Side-chain swaps in a nanobody directed at a fungal HIT domain protein

Target, a HIT domain-containing protein from Pezizomycotina: MITFSTWQAFEDEHLDNKSLQLVIPKHHGAKLTDIPDDQLSEILPVVKKLASATGAENYNLLQNNGRLAHQVVDHVHFHMIPKPNPEEGMGIAWPAQKGDMDKLKQLHEALKSKM

Starting nanobody (VHH): QVQLQESGGGLVQAGGSLRLSCAASGNISRSYAMGWYRQAPGKEREFVAGIWPDITYYADSVKGRFTISRDNAKNTVYLQMNSLKPEDTAVYYCAADSESLGLGYWGQGTQVTVSS

Predicted structure:
């Protein structure tokens, strides 16, 4: 187990095929948007150090928010998931959809107005 | 299969203390997020405190008054509740969740009643 100022990293011993790393904050939040920005700024350097230490060449960084997005534990956590070959690690499916440039432009302007 | 059993609930006066215990049976790992939730009459179940594996985290309403801890040798999680308020009156449930297994378990609950 590795402890940082506001985060902790540990290996998930339930997985028998590879070292899955979990990085969780000390501050409680169910979703990413619940974590203060100053604590969030620490996470990517922590994950970078962890990825380097494991030596994984291919990997995914995953953080799920909500049951529909497959979050089971109601506390923010990041997974670092090695992808050592096509059969192990995380599978990603991206259903292709034909783009509509007018709808994408409208979405972009709507999003900008809320930022 | 994991089974969780709470104990230590009861009636206490405001300002008092209680210690809840949650004994886990079965093959439970330190990778499980263990925690306490509570449900007051007419309200939804709400998060109280969690430990995963050794990080402790709390709902704002109990921070500074409640302390969660884990004894791995006994497969038991504790909730020390100090400075109790009538608003803490609820059924308290122990929970064990594993993200990697996609599994969650709940205890039967223990009643905590805080009188004014």

The site combined strand residues of the target, including F10, L22, I24 and H79, with loops carrying D12 to L15, K26, H28 and V72 to H77. In the starting model, the nanobody's CDR1 lay against target H14 and V73, CDR2 covered a largely hydrophobic patch around F10 and I24, and CDR3 reached D12, H77 and H79. Residues are numbered sequentially along each chain, without an antibody numbering scheme.

All structures and binding effects described here were computed, and none should be taken as an experimental finding. Each design was compared with the template, meaning the best design up to that point.

Design 1. R30T/S100G scored far below the starting template, and the nanobody could no longer be placed reliably. In CDR1, R30 had only grazed target E13, whereas S100 in CDR3 had hydrogen-bonded to target D12 and rested against L15. Glycine lacks the hydroxyl and loosens a loop, which makes it a plausible cause, although the swaps were not separated.

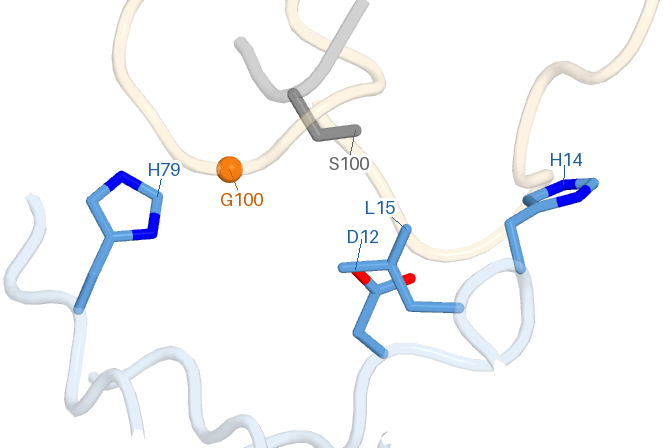
S100G near target D12, H14, L15 and H79, with the old side chain in gray, the new in orange and the target's residues in blue. The close-ups each come from a single predicted structure, whose polar contacts are dashed; a bond that most other predictions lack is treated as absent in the text.

Design 2. With I55L/E99S, the modelled interface improved greatly. In CDR2, L55 kept the isoleucine's contacts with target Q8, I24 and K26. In CDR3, E99 had hydrogen-bonded to target H77 and the backbone of V72 and V73. Serine gave up the backbone bonds but bonded to both H77 and H79, while the neighboring binder residue S98 gained a hydrogen bond to target H14. A small hydroxyl may suit these histidines better than a long, charged side chain, though the pair of swaps shared the credit. This design became the template.

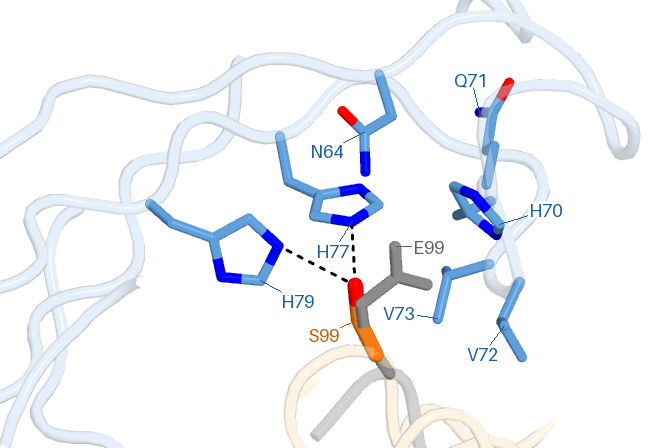
E99S beside target Q71, V72, V73, H77 and H79.

Design 3. Predicted binding was much weaker for R30L/L55N, which had no dependable placement. In the template, R30 lay against target E13 and bonded to it through the backbone, and L55 touched target Q8, I24 and K26. The swaps removed a positive charge near a glutamate and put a polar amide at a partly hydrophobic contact. Either could have contributed.

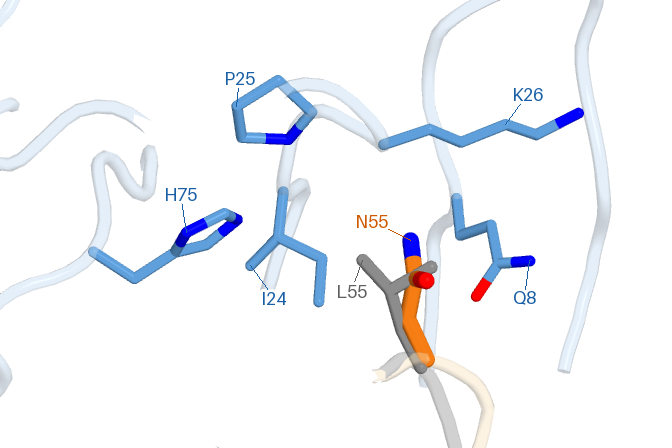
L55N, laid onto the template's pose, near target Q8, I24 and K26.

Design 4. S31Y was strongly disfavored by the calculation, and the binding mode became uncertain. S31 in CDR1 had hydrogen-bonded to target D12 and the backbone of E13. Tyrosine also has a hydroxyl, but carries it at the far end of a ring, probably too far out to replace serine so close to the target's loop.

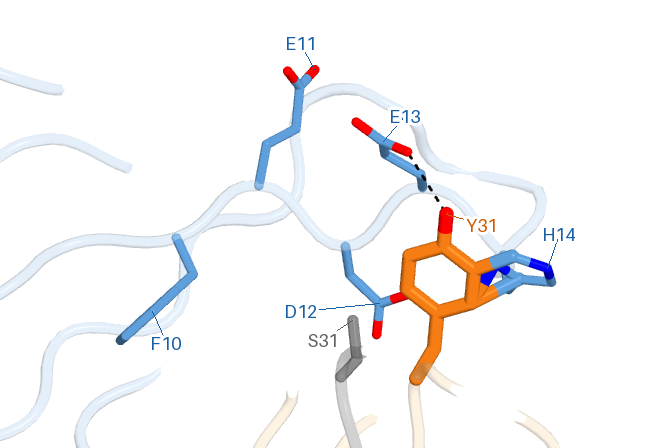
S31Y beside target F10 to H14.

Design 5. D54S/G102H came out far behind in the prediction, without a trustworthy model of the complex. D54 in CDR2 had only brushed target M1, and G102 in CDR3 had been just as marginal at target V72. These contacts did not explain the loss, although either swap might have disturbed the shape of its loop.

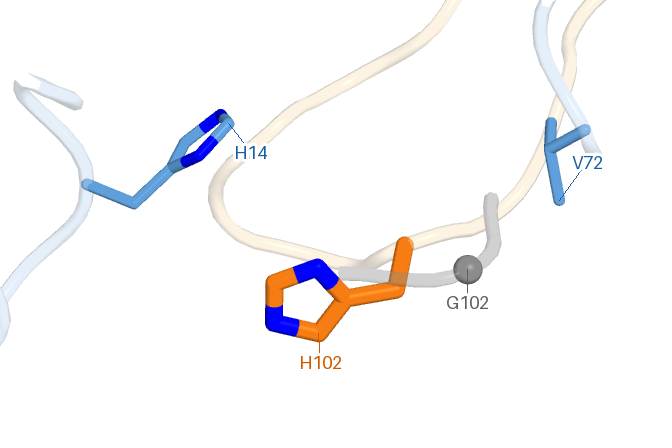
G102H, laid onto the template's pose, near target H14 and V72.

Design 6. The modelled interface deteriorated sharply with L55R/S99A, leaving the nanobody's position unresolved. Arginine brought a positive charge to a position that had touched target I24 and the positively charged K26. Alanine removed the hydroxyl through which S99 had bonded to target H77 and H79. Both swaps were plausible liabilities, and their effects could not be told apart.

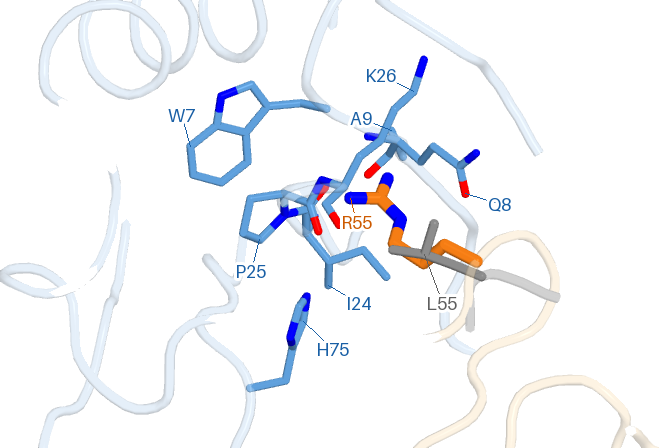
L55R, laid onto the template's pose, near target Q8, I24 and K26.

Design 7. W52V scored far below the template and yielded no convincing complex. The tryptophan in CDR2 had spanned target F10, L22, I24, V73 and H77. Valine is also hydrophobic but is much too short to cover that surface, so this patch appeared to need size as well as nonpolar character.

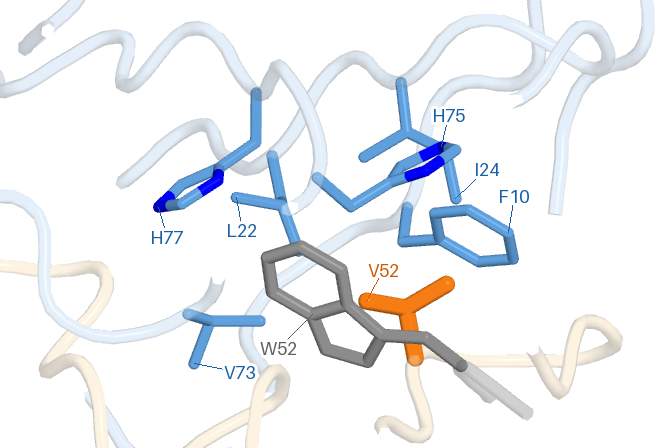
W52V among target F10, L22, I24, V73 and H77.

Design 8. Y58G left predicted binding essentially unchanged. This CDR2 position was only at the fringe of target H28, whether it held tyrosine or glycine. Removing an entire ring evidently cost little where the ring contributed little to the interface. The template kept Y58.

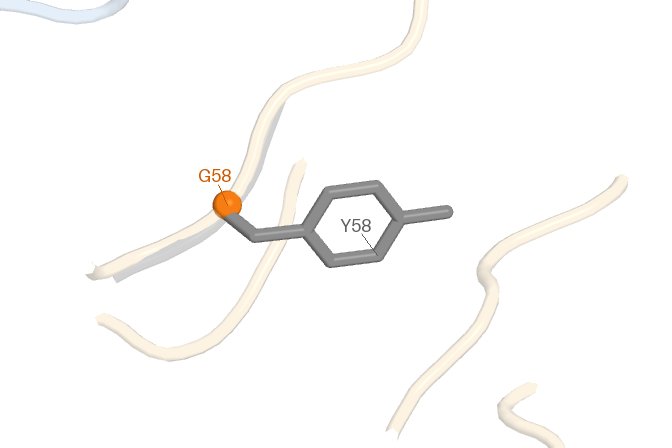
Y58G, with no target residue close enough to be drawn.

Design 9. D54M came out far behind in the prediction, and no reliable placement was found. The aspartate's faint contact with target M1 did not account for this. Aspartate often stabilizes tight turns, so it may have shaped the CDR2 loop carrying W52 and L55. Such a role would also fit the loss in design 5, which included D54S.

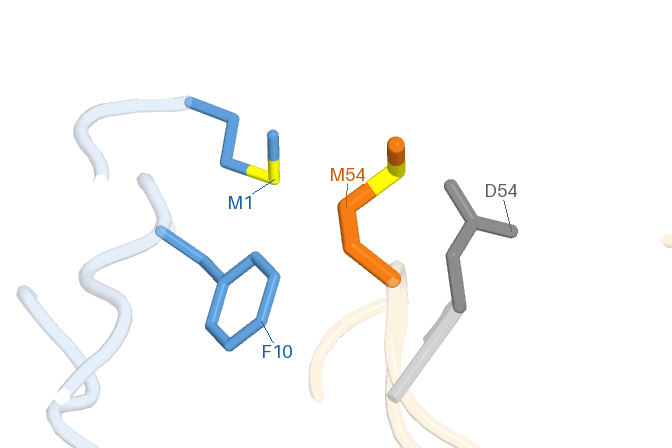
D54M near target M1 and F10.

Design 10. Predicted binding was weaker with Y57F. Both rings at this CDR2 position lay against target H28 and H75, so the contacts gave no direct explanation. The tyrosine hydroxyl may have suited the polar surroundings of these histidines, although no hydrogen bond from it was identified.

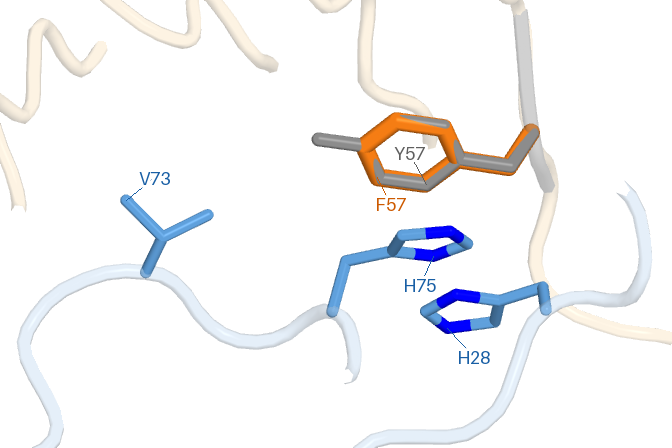
Y57F beside target H28, V73 and H75.

Design 11. L55I, which restored the starting residue, scored below the template. Isoleucine kept contact with target Q8 and I24 but here lost K26, which it had reached in the starting design. Leucine branches farther from the backbone and may fit this surface more easily. The reversal suggested that I55L had supplied some of the gain in design 2.

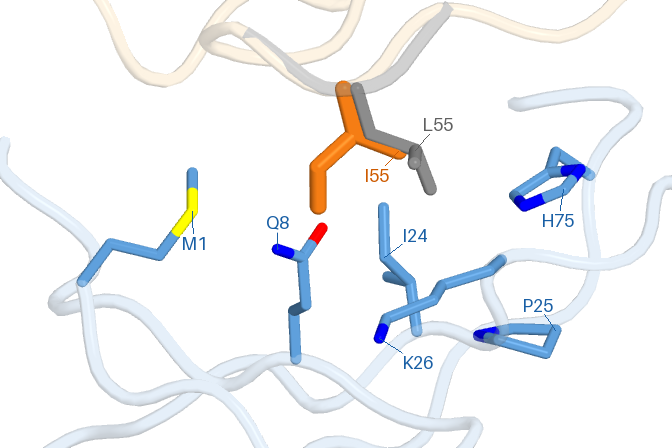
L55I near target Q8, I24 and K26.

Design 12. R30K came out level with the template in the prediction. Lysine kept the positive charge but only skimmed target E13, without the backbone hydrogen bond or closer contact seen with arginine. Those interactions therefore seemed to matter little. R30 was retained.

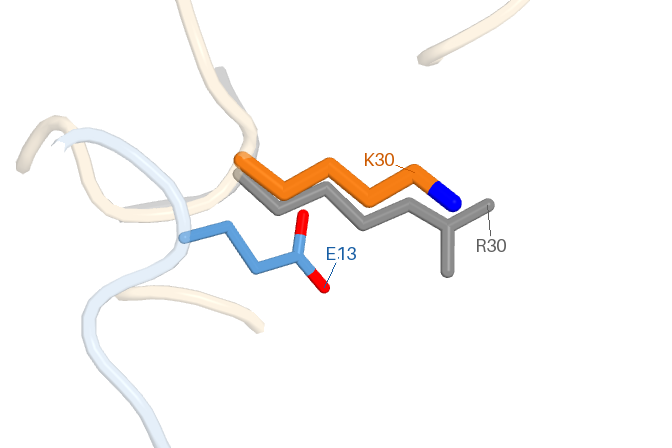
R30K next to target E13.

Design 13. S31G/S99D was heavily disfavored by the calculation, which could not settle on a binding mode. Glycine removed the hydroxyl facing target D12 and E13. Aspartate put a negative charge where serine had bonded to target H77 and H79. The preference for serine over glutamate in design 2 hinted that an acid was unwelcome there, but neither design tested position 99 alone.

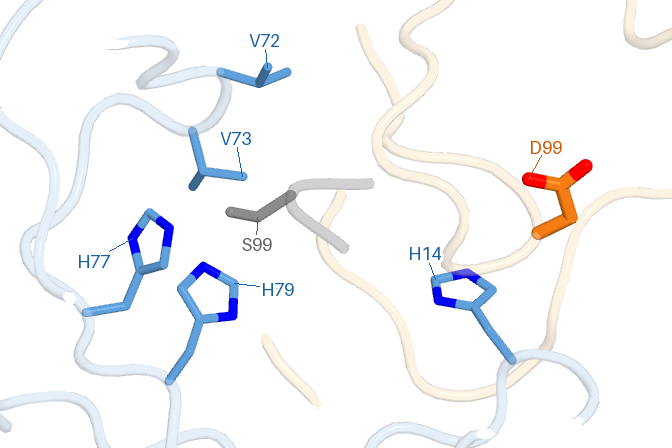
S99D, laid onto the template's pose, near target V72, V73, H77 and H79.

Design 14. The modelled interface improved with D97L. The aspartate in CDR3 had touched target V72, whereas leucine reached both V72 and V73. Covering the valines with a hydrocarbon side chain probably cost less than holding a carboxylate against them. Elsewhere, binder S29 gained a hydrogen bond to target E13, binder S31 gained one to the backbone of target E11, and framework Y37 came against target D74. This design became the template.

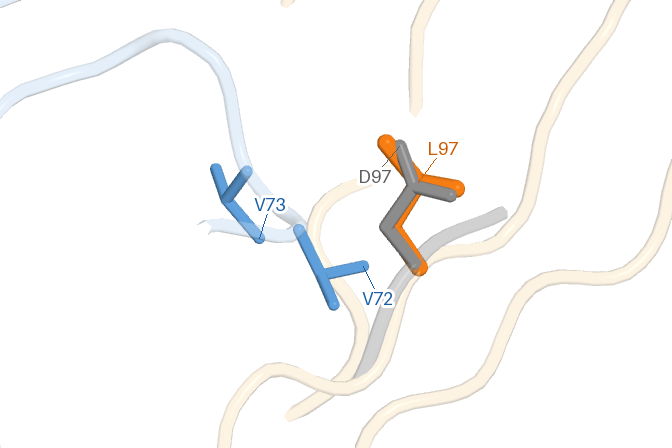
D97L against target V72 and V73.

Design 15. L103R scored about the same as the template. Leucine and arginine each made only glancing contact with target V72, so this CDR3 position probably lay far enough outside the interface to accept a charge. The template kept L103.

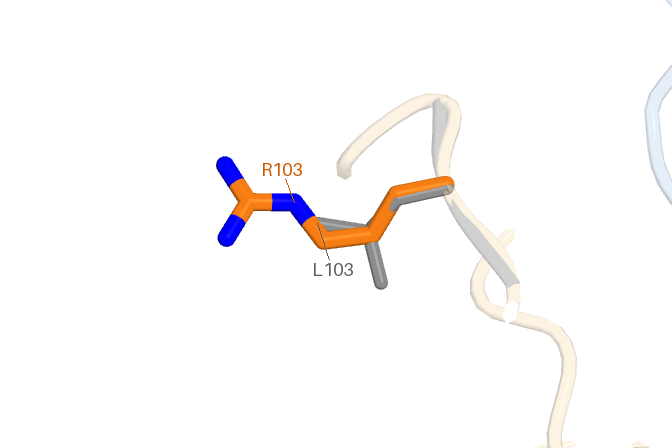
L103R, with no target residue close enough to be drawn.

Design 16. L97N/L101K came out behind in the prediction. N97 kept contact with target V72 but lost V73, and K101 exchanged leucine's contact with target H14 for a salt bridge to E13. Binder S31 gained a hydrogen bond to target D12, but lost its bonds to the backbone of E11 and E13 and its contact with H14. The new polar interactions apparently failed to repay these losses, though neither swap could be blamed alone.

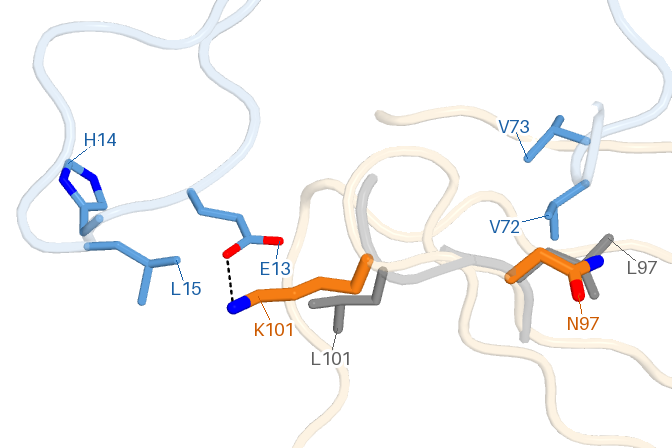
L97N/L101K near target E13, H14, L15, V72 and V73.

Design 17. For S31F/S100R, predicted binding was far weaker, and the nanobody shifted on the target. F31 made no lasting contact, where serine had bonded to the backbone of target E11 and E13. R100 only skirted target D12 and E13 despite its complementary charge, losing serine's bond to D12 and contact with L15. Binder Y32 moved from target H14 to the backbone of E11 and D12, while binder L55 and L97 lost target I24 and V72, respectively. One or both of the larger side chains probably could not fit the original arrangement.

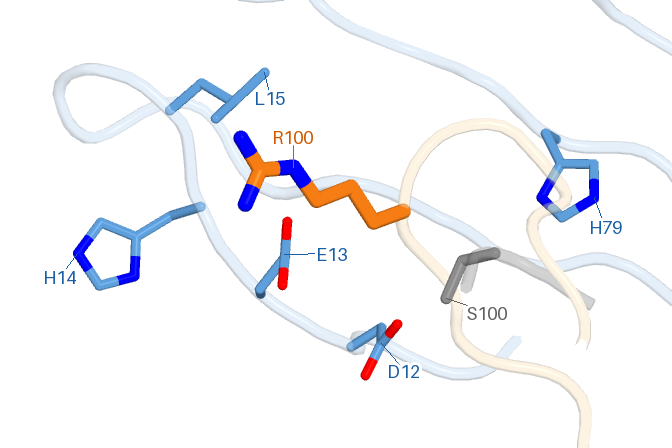
S100R beside target D12, E13, H14 and L15.

Design 18. S31G/P53V scored below the template. G31 lost serine's bonds to the backbone of target E11 and E13 and was left with slight contact at H14, while binder S29 lost its bond to target E13. V53 in CDR2 still touched target F10, as proline had. The weakened CDR1 network was the visible cost, although removing the proline's rigidity may also have mattered.

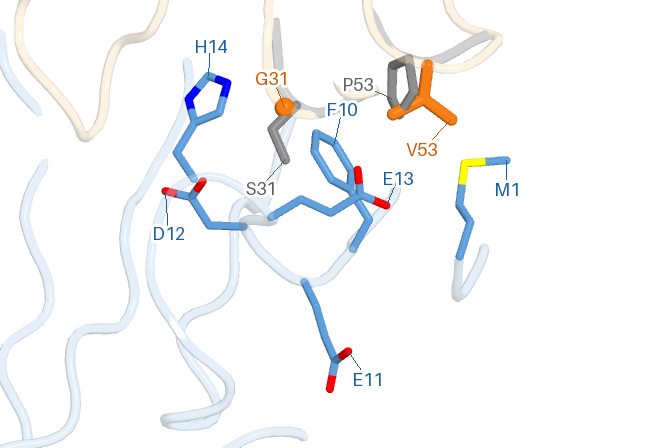
S31G/P53V near target M1 and F10 to H14.

Design 14 was the best overall. It carried I55L/D97L/E99S, scored far above the starting nanobody and had a confidently predicted interface.

Final sequence: QVQLQESGGGLVQAGGSLRLSCAASGNISRSYAMGWYRQAPGKEREFVAGIWPDLTYYADSVKGRFTISRDNAKNTVYLQMNSLKPEDTAVYYCAALSSSLGLGYWGQGTQVTVSS

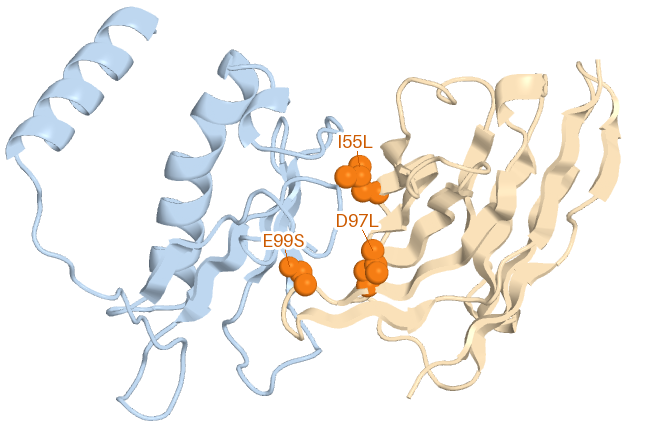
The final complex, with the target in pale blue, the binder in pale orange and the side chains that differ from the start as orange spheres.

Against this target, the predictions favored a hydrophobic center bordered by short hydrogen-bonding side chains. The center called for a large aromatic at binder position 52, over target F10, L22, I24, V73 and H77. Leucine was preferred at 55, against target I24 and K26, and at 97, against target V72 and V73. Tyrosine at 57 suited target H28 and H75 better than phenylalanine did.

Around that center, the favored design used serine at 31 for the backbone of target E11 and E13, at 98 for H14, at 99 for H77 and H79, and at 100 for D12. The evidence for 99 and 100 came only from paired swaps, and 98 was never varied. The calculation argued against shrinking W52, putting an aromatic at 31 or replacing D54 despite its slight contact. Less directly, it discouraged polar side chains at 55 and 97, and added positive charges at 100 and 101 facing the target's acidic loop. The peripheral swaps R30K, Y58G and L103R were tolerated but brought no predicted gain.